# Designing a nanobody against a PH domain-containing protein

The target is a PH domain-containing protein from unclassified Acidobacteriota, possibly a single domain of it.

Target sequence: MIQNDLELKCTQERIAWLESLVAQFRVSVPPENFPAMAEGYLAEIEKMHDEVMEYLKNPANQPLPAEAA

Starting nanobody, numbered sequentially along the chain: QVQLVESGGGLVQAGGSLRLSCAASERISHFYAMGWFRQAPGKEREFVAAIRILRGRTDYADSVKGRFTISRDNNKNTISLQMNSLKPEDTAVYYCAAAILSGSYDSESEYDHWGQGTQVTVSS

Backbone model:
Amino acid sequence: MIQNDLELKCTQERIAWLESLVAQFRVSVPPENFPAMAEGYLAEIEKMHDEVMEYLKNPANQPLPAEAA
Amino acid sequence: QVQLVESGGGLVQAGGSLRLSCAASERISHFYAMGWFRQAPGKEREFVAAIRILRGRTDYADSVKGRFTISRDNNKNTISLQMNSLKPEDTAVYYCAAAILSGSYDSESEYDHWGQGTQVTVSS
């Protein structure tokens, strides 16, 4: 679970990087080999994206940001 | 493509300390985990320590707990292994490794990139 905004930022950066790798595979890997090659990467991306969405659904627990909202 | 380069190995007397470093050719935040493995002559390569890059969780082999500390520096794209209270049985080639995807931290088959290794020799 993402615990804070620093972890959120790092997770989003890792998602983007893994997506860039899959995009490369889409053009460089023979079509018959692509599903097996990409499976682990896509599963990791989905898991991290779910964690990002769950984190973003929850407001900050600190009262000070209320006037900046 | 990814390059890992270890440094800091050498000869040290038992009870002494060494600090190993591993420089990565790209941002270590791209990896799920990085770690250290070692191989003594005539033995299988074994897990030493790992760090999960995102949150910094560390895991150690039982034989090194309390004596070795793994750390990361995202700005320098390095991990380090501080080795204290060294024993002759710590003598080995130490390898830096990086895993792209999540998996078992202590299984060498989960690691995709490996350094060339650095020799650590502990004399009694």
């Amino acid at each position: 679970m993402i615990q804070n905004d620093l972890e959120l930022k790092c997770t989003q950066e890792r998602i983007a990087w893994l997506e860039s790798l899959v995009a490369q595979f889409r053009v460089s890997v023979p079509p018959e080999n692509f599903p097996a090659m990409a499976e682990g990467y896509l599963a990791e991306i989905e898991k991290m994206h779910d964690e990002v969405m769950e984190y973003l659904k929850n407001p900050a627990n600190q009262p000070l940001p209320a006037e900046a909202a | 493509q990814v390059q890992l380069v270890e440094s800091g190995g050498g000869l040290v007397q038992a009870g002494g300390s060494l600090r190993l470093s591993c420089a990565a050719s790209e941002r270590i935040s791209h990896f799920y985990a990085m770690g250290w493995f070692r191989q003594a002559p005539g033995k299988e390569r074994e897990f030493v320590a790992a760090i999960r890059i995102l949150r910094g969780r560390t895991d150690y082999a039982d034989s090194v707990k309390g004596r070795f500390t793994i750390s990361r520096d995202n700005n320098k794209n390095t991990i380090s292994l501080q080795m204290n209270s060294l024993k002759p049985e710590d003598t080995a080639v130490y390898y830096c490794a990086a895993a792209i995807l999540s998996g078992s931290y202590d299984s060498e088959s989960e690691y995709d990139h490996w350094g060339q290794g650095t020799q650590v020799t502990v004399s009694s």

All structures and binding outcomes here are computed predictions, not measurements.

## Trial 1

Q: In the starting design, our baseline, the binder's CDR3 residue L101 nestles against target L18, G40, Y41 and E44. How does L101→I rate for binding?

A: Neutral, most likely, and the baseline stays. Isoleucine loses target L18 but keeps the other contacts, suggesting that this patch tolerates a differently branched hydrophobic side chain.

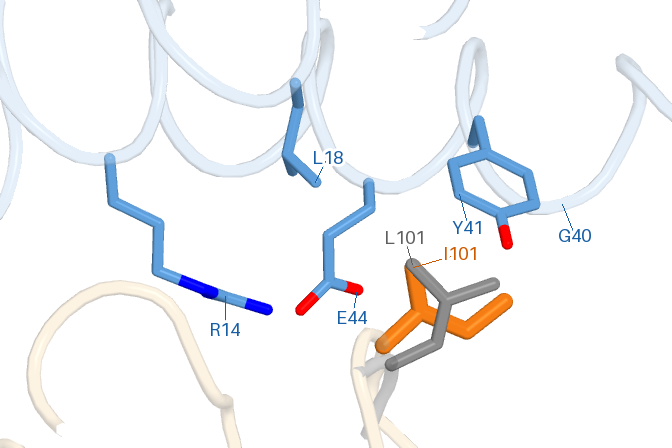
L101→I near target L18, G40, Y41 and E44, with the old side chain gray, the new one orange and target residues blue. Each close-up shows one of several predicted models, with close polar atoms joined by dashes; some don't hold up in repeat predictions, and the text doesn't count them.

## Trial 2

Q: In the binder's CDR1, S29 grazes target R14, and Y32 grazes R14 and E44. In CDR2, L54 rests against target E7. Would S29→A, Y32→D and L54→F be worth keeping?

A: No, predicted binding declines. The complex cannot be placed reliably, so no contacts explain the result and no single mutation can be blamed.

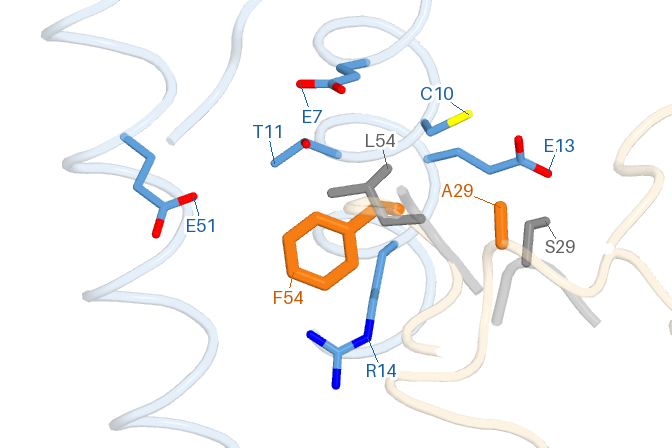
L54→F and S29→A with target E7, C10, T11, E13 and R14.

## Trial 3

Q: Binder S29 lies at the edge of target R14, while S102 in CDR3 hydrogen-bonds to target E44 through backbone and side chain. Does pairing S29→R with S102→A improve binding, or is it a liability?

A: It's a predicted liability. The arginine meets target C10 and forms a salt bridge with E13, but the alanine makes no lasting contact. Losing the bonds to E44 may outweigh the gain, though the mutations are not tested separately.

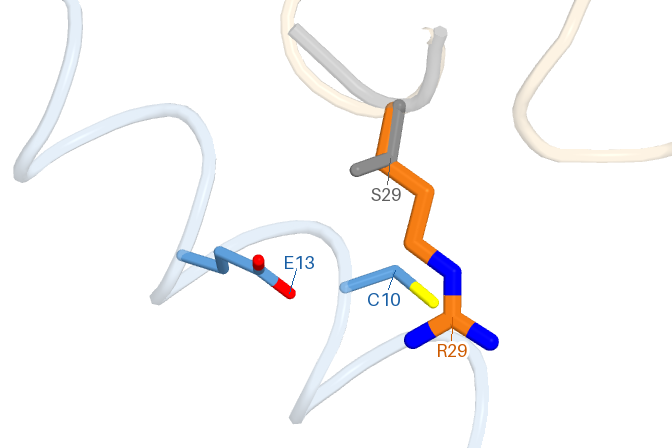
S29→R beside target C10 and E13.

## Trial 4

Q: The binder's CDR2 residue R55 hydrogen-bonds to the backbone of target M1 and lies against E7 in a salt bridge. Binder I100 in CDR3 touches target W17 and bonds to R14 through its backbone, and L101 covers the L18 patch. How do R55→K, I100→V and L101→F rate together?

A: Harmful, most likely. Lysine preserves arginine's contacts. The shorter valine keeps the backbone bond but loses target W17, and phenylalanine loses L18. Poorer hydrophobic packing by CDR3 is a plausible cause.

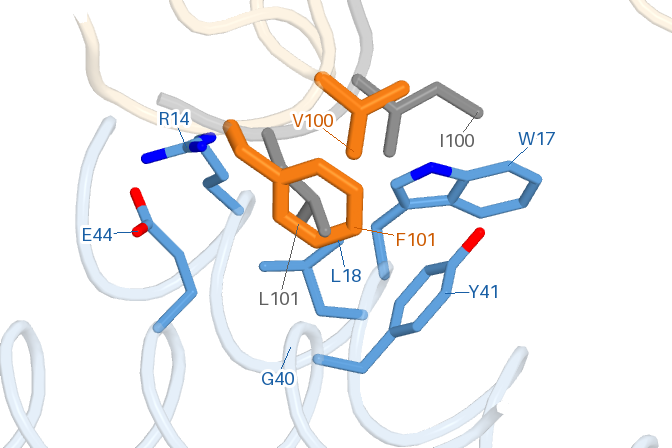
L101→F and I100→V with target R14, W17, L18, Y41 and E44.

## Trial 5

Q: The binder's CDR1 residue H30 leans on target W17, hydrogen-bonds to it, and makes a backbone bond to R14. Binder R55 holds target M1 and E7. Would H30→W with R55→W be worth adopting?

A: No, predicted binding falls sharply, and no dependable binding arrangement emerges. Tryptophan is bulky and cannot form a salt bridge with target E7, but either mutation could be responsible.

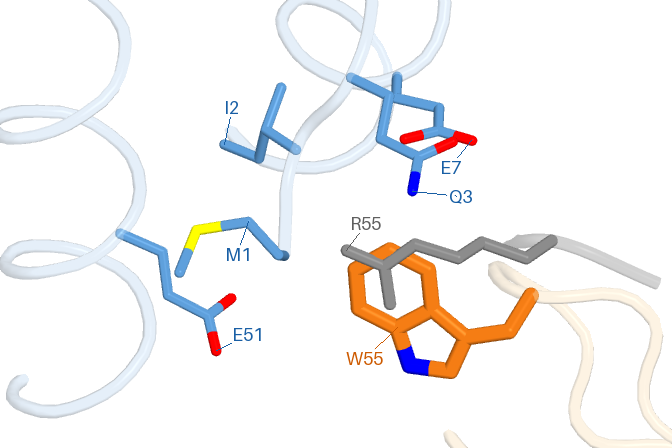
R55→W near target M1, Q3 and E7.

## Trial 6

Q: In the binder's CDR1, E26 brushes target W17 and R27 forms a salt bridge with E13. Binder R55 pairs with target E7. Do E26→M, R27→Y and R55→W help or hinder?

A: They are a large predicted liability, and the binder's placement is again uncertain. Removing positive partners for target E7 and E13 may contribute. R55→W is shared with trial 5, which makes it a suspect without isolating it.

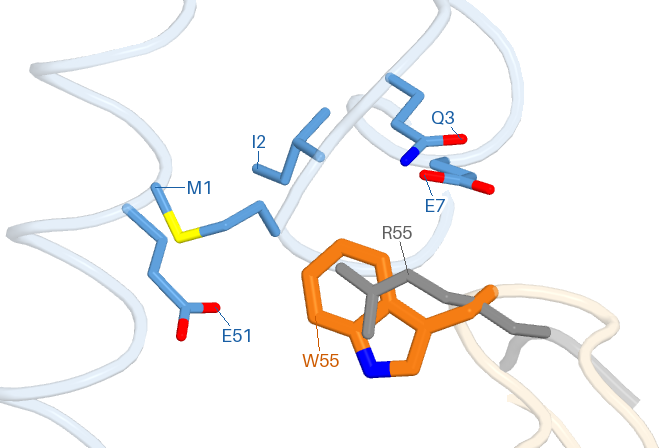
R55→W with target M1, I2, Q3 and E7.

## Trial 7

Q: Binder Y32 lightly touches target R14 and E44, and S102 hydrogen-bonds to E44. How do Y32→G and S102→D rate?

A: Neutral, most likely, so the baseline stays. Glycine still grazes target R14, while aspartate has no stable contact, as might be expected of an acid near E44.

Elsewhere, binder S29 gains target C10 and a hydrogen bond to E13, and binder L54 gains T11. Binder H30 loses its bond to target W17, I100 loses its packing there, and R55 packs less against E7. These shifts may cancel, and the bonds to E44 appear dispensable in this setting.

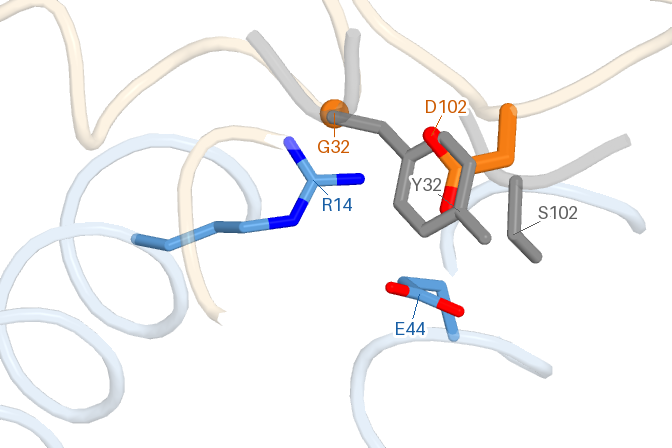
S102→D and Y32→G beside target R14 and E44.

## Trial 8

Q: Binder Y32 skims target R14 and E44, L54 touches E7, and S102 bonds to E44. If Y32→F, L54→Y and S102→M were adopted, would they be worth keeping?

A: No, predicted binding declines. The modelled complex is too uncertain to supply an explanation. As in trial 2, an aromatic residue at binder position 54 is among the mutations, but its own effect is unknown.

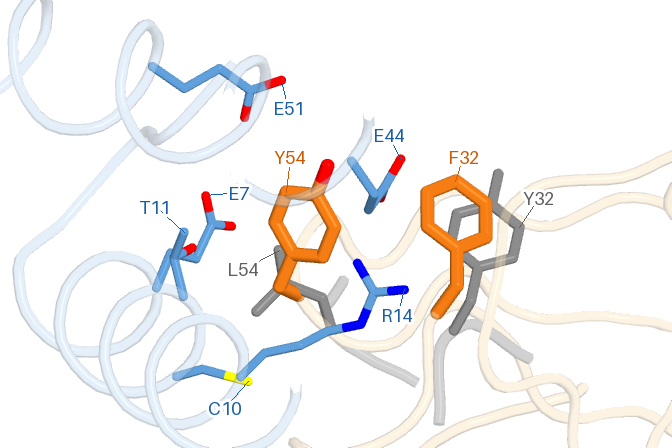
L54→Y and Y32→F with target E7, T11, R14 and E44.

## Trial 9

Q: Binder H30 sits against target W17 and hydrogen-bonds to both W17 and R14. Does H30→D improve binding, or is it a liability?

A: It's a predicted liability. Aspartate keeps the backbone bond to target R14 and still touches W17, but no longer hydrogen-bonds to it. Binder R27 gains packing against target E13. A small acid probably covers tryptophan less well than a ring does, and nearby E13 may repel it.

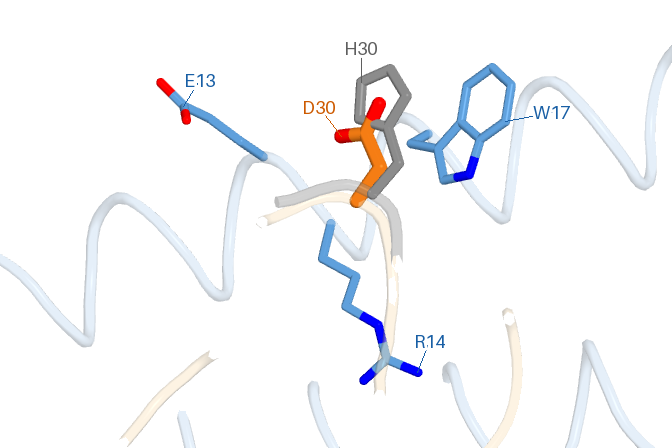
H30→D with target E13, R14 and W17.

## Trial 10

Q: Binder L101 fits against target L18, G40, Y41 and E44. How does L101→M rate?

A: Harmful, most likely. Methionine retains only target Y41 and E44. Binder S102 loses its bonds to E44, and H30 its bond to W17, although S29 gains target C10 and E13 and L54 gains T11. Since isoleucine is tolerated here, a compact, branched side chain may seat CDR3 better than a long, flexible one.

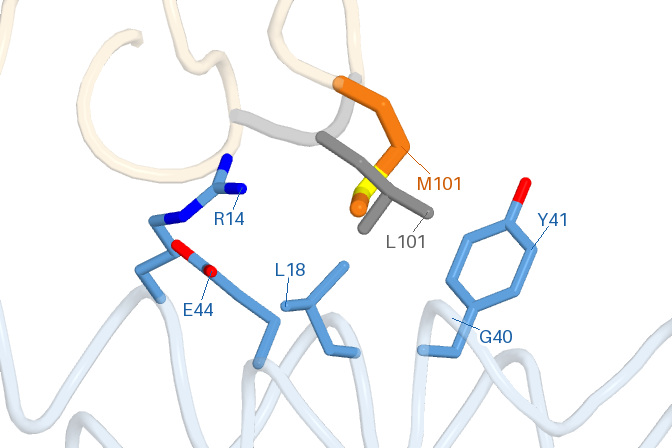
L101→M near target L18, G40, Y41 and E44.

## Trial 11

Q: Binder H30 presents its ring to target W17, bonding to that residue and to R14. Would H30→I be worth keeping?

A: No, predicted binding declines. Isoleucine keeps the backbone bond to target R14 and touches W17 without bonding to it. Binder S29 picks up target C10 and E13, but S102 releases E44. Hydrophobicity alone seems insufficient at position 30, where a flat ring may fit better.

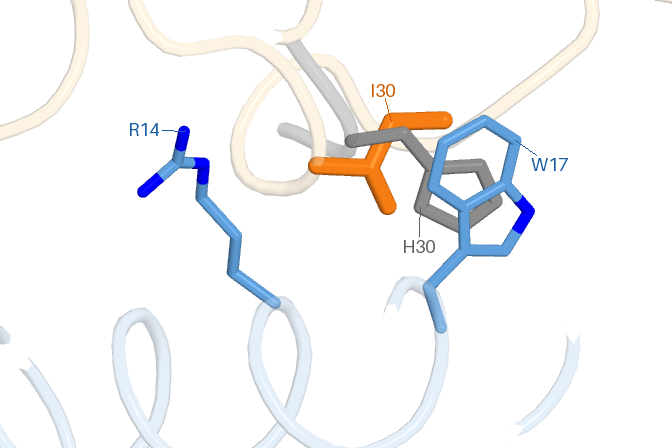
H30→I beside target R14 and W17.

## Trial 12

Q: Binder L54 and R55 both contact target E7, R55 also holds M1, and I100 meets R14 and W17. Do L54→N, R55→Y and I100→F help or hinder?

A: They are a predicted liability. Asparagine touches target C10 and hydrogen-bonds to T11, tyrosine rests on M1 and bonds to E51, and phenylalanine keeps isoleucine's contacts. The new bonds may not repay the loss of the E7 salt bridge and the M1 backbone bond.

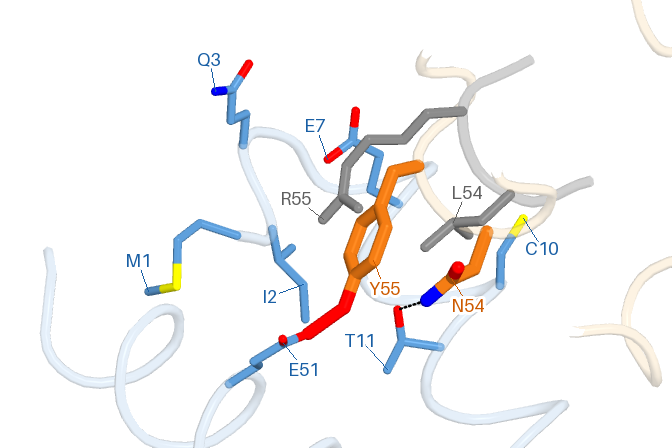
R55→Y and L54→N with target M1, E7, C10, T11 and E51.

## Trial 13

Q: Binder H30 engages target R14 and W17, while I53 in CDR2 has no consistent target contact. How do H30→Y and I53→L rate?

A: Beneficial, most likely, and both enter the baseline. Tyrosine keeps the backbone bond to target R14 and lies against E13 as well as W17. It lacks histidine's hydrogen bond to W17, so that bond appears optional. Broader coverage by the ring may explain the gain, though leucine, still without a steady contact, could help indirectly.

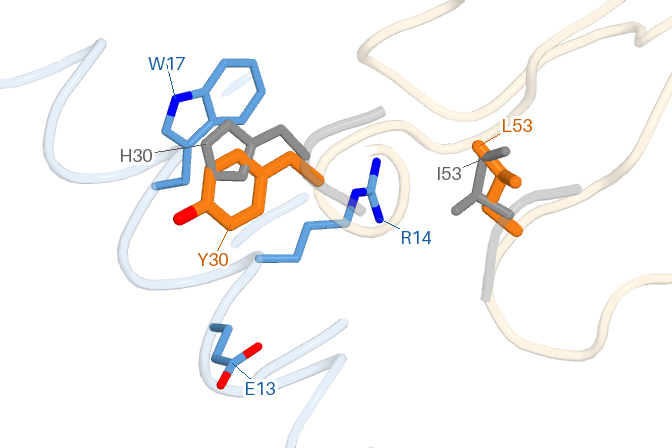
H30→Y and I53→L with target E13, R14 and W17.

## Trial 14

Q: In this baseline, the binder's CDR1 residue F31 rests on target W17. Binder R55 bonds to the backbone of target M1, touches Q3 and forms a salt bridge with E7. Would F31→T with R55→F be worth adopting?

A: No, predicted binding drops steeply. Threonine merely grazes target R14, and phenylalanine keeps only packing against E7. Binder L54 shifts from target E7 to C10 and R14, R27 loses its salt bridge to E13, and L101 loses L18. Giving up an aromatic contact and a charged anchor together probably unsettles the interface.

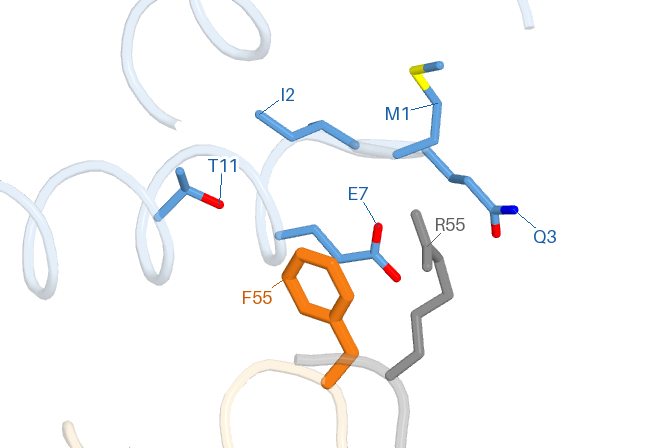
R55→F near target M1, Q3, E7 and T11.

## Trial 15

Q: Binder S29 makes only glancing contact with target C10 and R14. Does S29→Y improve binding, or is it a liability?

A: It improves predicted binding and joins the baseline. Tyrosine lies against target C10 and E13 and hydrogen-bonds to E13, while binder R27 loses its salt bridge there. The ring probably covers helix surface that serine leaves open, with the hydroxyl supplying a partner for the acid.

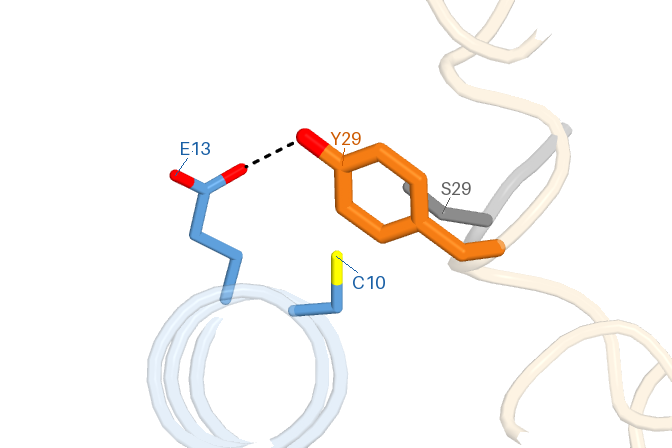
S29→Y beside target C10 and E13.

## Trial 16

Q: The binder's CDR1 residue I28 has no regular contact with the target. How does I28→L rate?

A: Neutral, most likely, and it is not carried forward. Leucine makes no lasting contact either. Binder framework residue V2 gains target W17, and R27 regains its salt bridge with E13, without a clear predicted benefit.

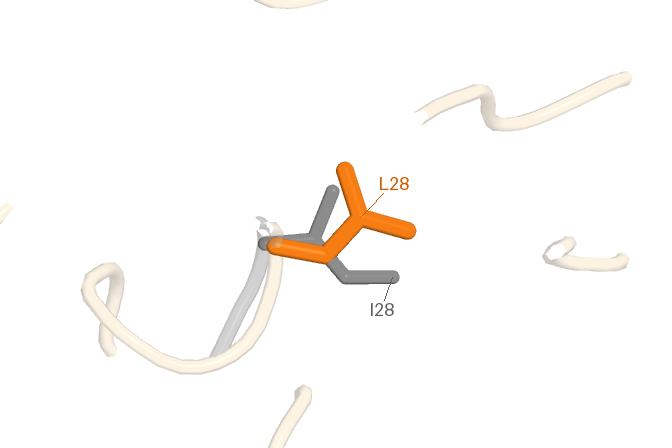
I28→L, with no target residue close enough to draw.

## Trial 17

Q: Binder Y29 touches target C10 and bonds to E13, Y30 engages E13, R14 and W17, and L101 occupies the L18 patch. Would Y29→L, Y30→F and L101→I be worth keeping?

A: No, predicted binding declines. Leucine only brushes target C10 and R14, phenylalanine keeps tyrosine's contacts, and isoleucine loses L18. Binder R27 recovers its salt bridge to target E13. With L101→I neutral in trial 1, losing Y29 is the likeliest cause, though it is not isolated here.

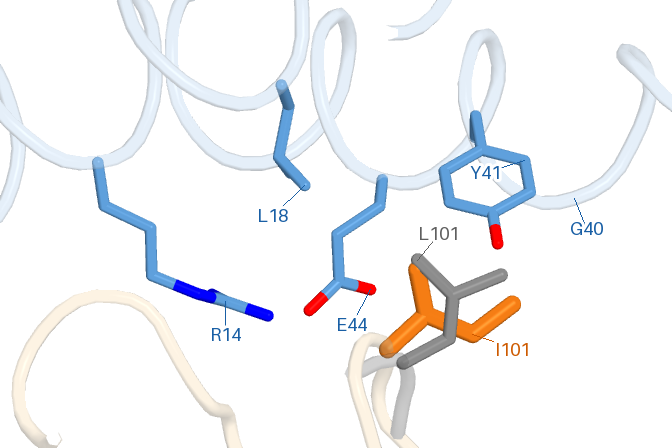
L101→I with target L18, G40, Y41 and E44.

## Trial 18

Q: Binder L54 now only skims target E7, C10 and T11. Does L54→D help or hinder?

A: It's a predicted liability. Aspartate finds no steady partner, and binder L101 loses target L18, although R27 regains its salt bridge with E13. Negative charge near target E7 may be unfavorable, even at a position with little direct contact.

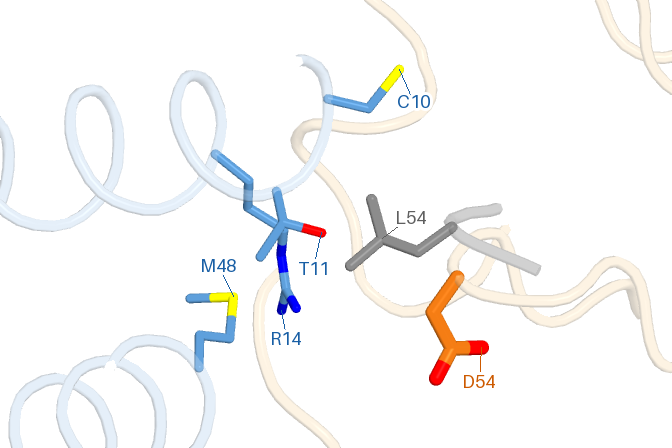
L54→D near target C10, T11, R14 and M48.

## Trial 19

Q: Binder R55 now rests on target M1 and bonds to its backbone. In the binder's CDR3, A99 and S109 have no stable target contacts. How do R55→K, A99→Q and S109→E rate?

A: Beneficial, most likely, and all enter the baseline. Lysine keeps the bond to target M1, adds one to Q3, and lies against E7 in a salt bridge. The glutamine and glutamate make no steady target contact.

Lysine's fit is a plausible reason, but the CDR3 mutations may influence loop shape. R55→K also appears in the unfavorable combination of trial 4, so it cannot take sole credit.

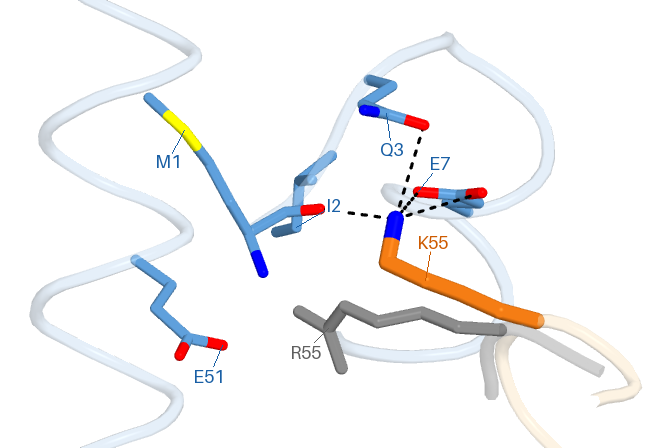
R55→K with target M1, Q3 and E7.

## The final design

The best design comes from trial 19 and carries S29→Y, H30→Y, I53→L, R55→K, A99→Q and S109→E. It is predicted to bind far better than the start, with a confidently modelled interface.

Final sequence: QVQLVESGGGLVQAGGSLRLSCAASERIYYFYAMGWFRQAPGKEREFVAAIRLLKGRTDYADSVKGRFTISRDNNKNTISLQMNSLKPEDTAVYYCAAQILSGSYDSEEEYDHWGQGTQVTVSS

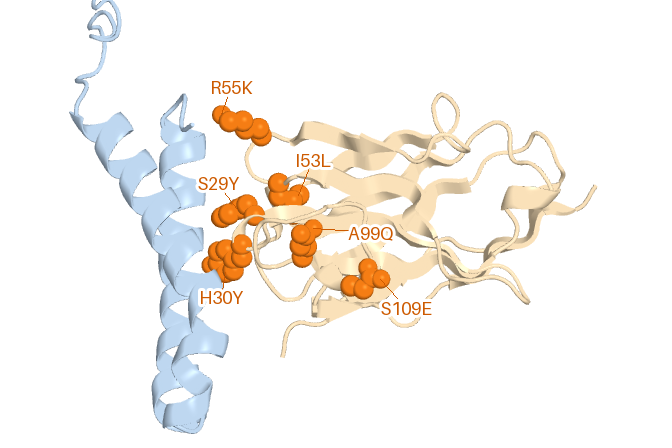
The final complex, with the target pale blue, the binder pale orange and side chains that differ from the start as orange spheres.

## What this target wants from a binder

The predictions favor aromatic coverage of the target helix bearing C10, E13, R14 and W17. Tyrosine at binder position 29, covering C10 and bonding to E13, is the only gain traced to a single mutation. Binder Y30, F31, I100 and V2 gather around target W17, and the backbones of Y30 and I100 bond to R14.

At binder position 55, they favor a long, positive side chain that reaches target M1, Q3 and E7, with leucine beside it at 54. Position 101 suits a branched hydrophobic residue, leucine or isoleucine, against the patch around target Y41. Serine at 102 bonds to target E44, though one variant does about as well without those bonds.

The predictions argue against aspartate at binder positions 30 and 54, isoleucine at 30 and methionine at 101. Every design with an aromatic residue at 54 or 55 also fares worse, although those mutations always come in combination with others.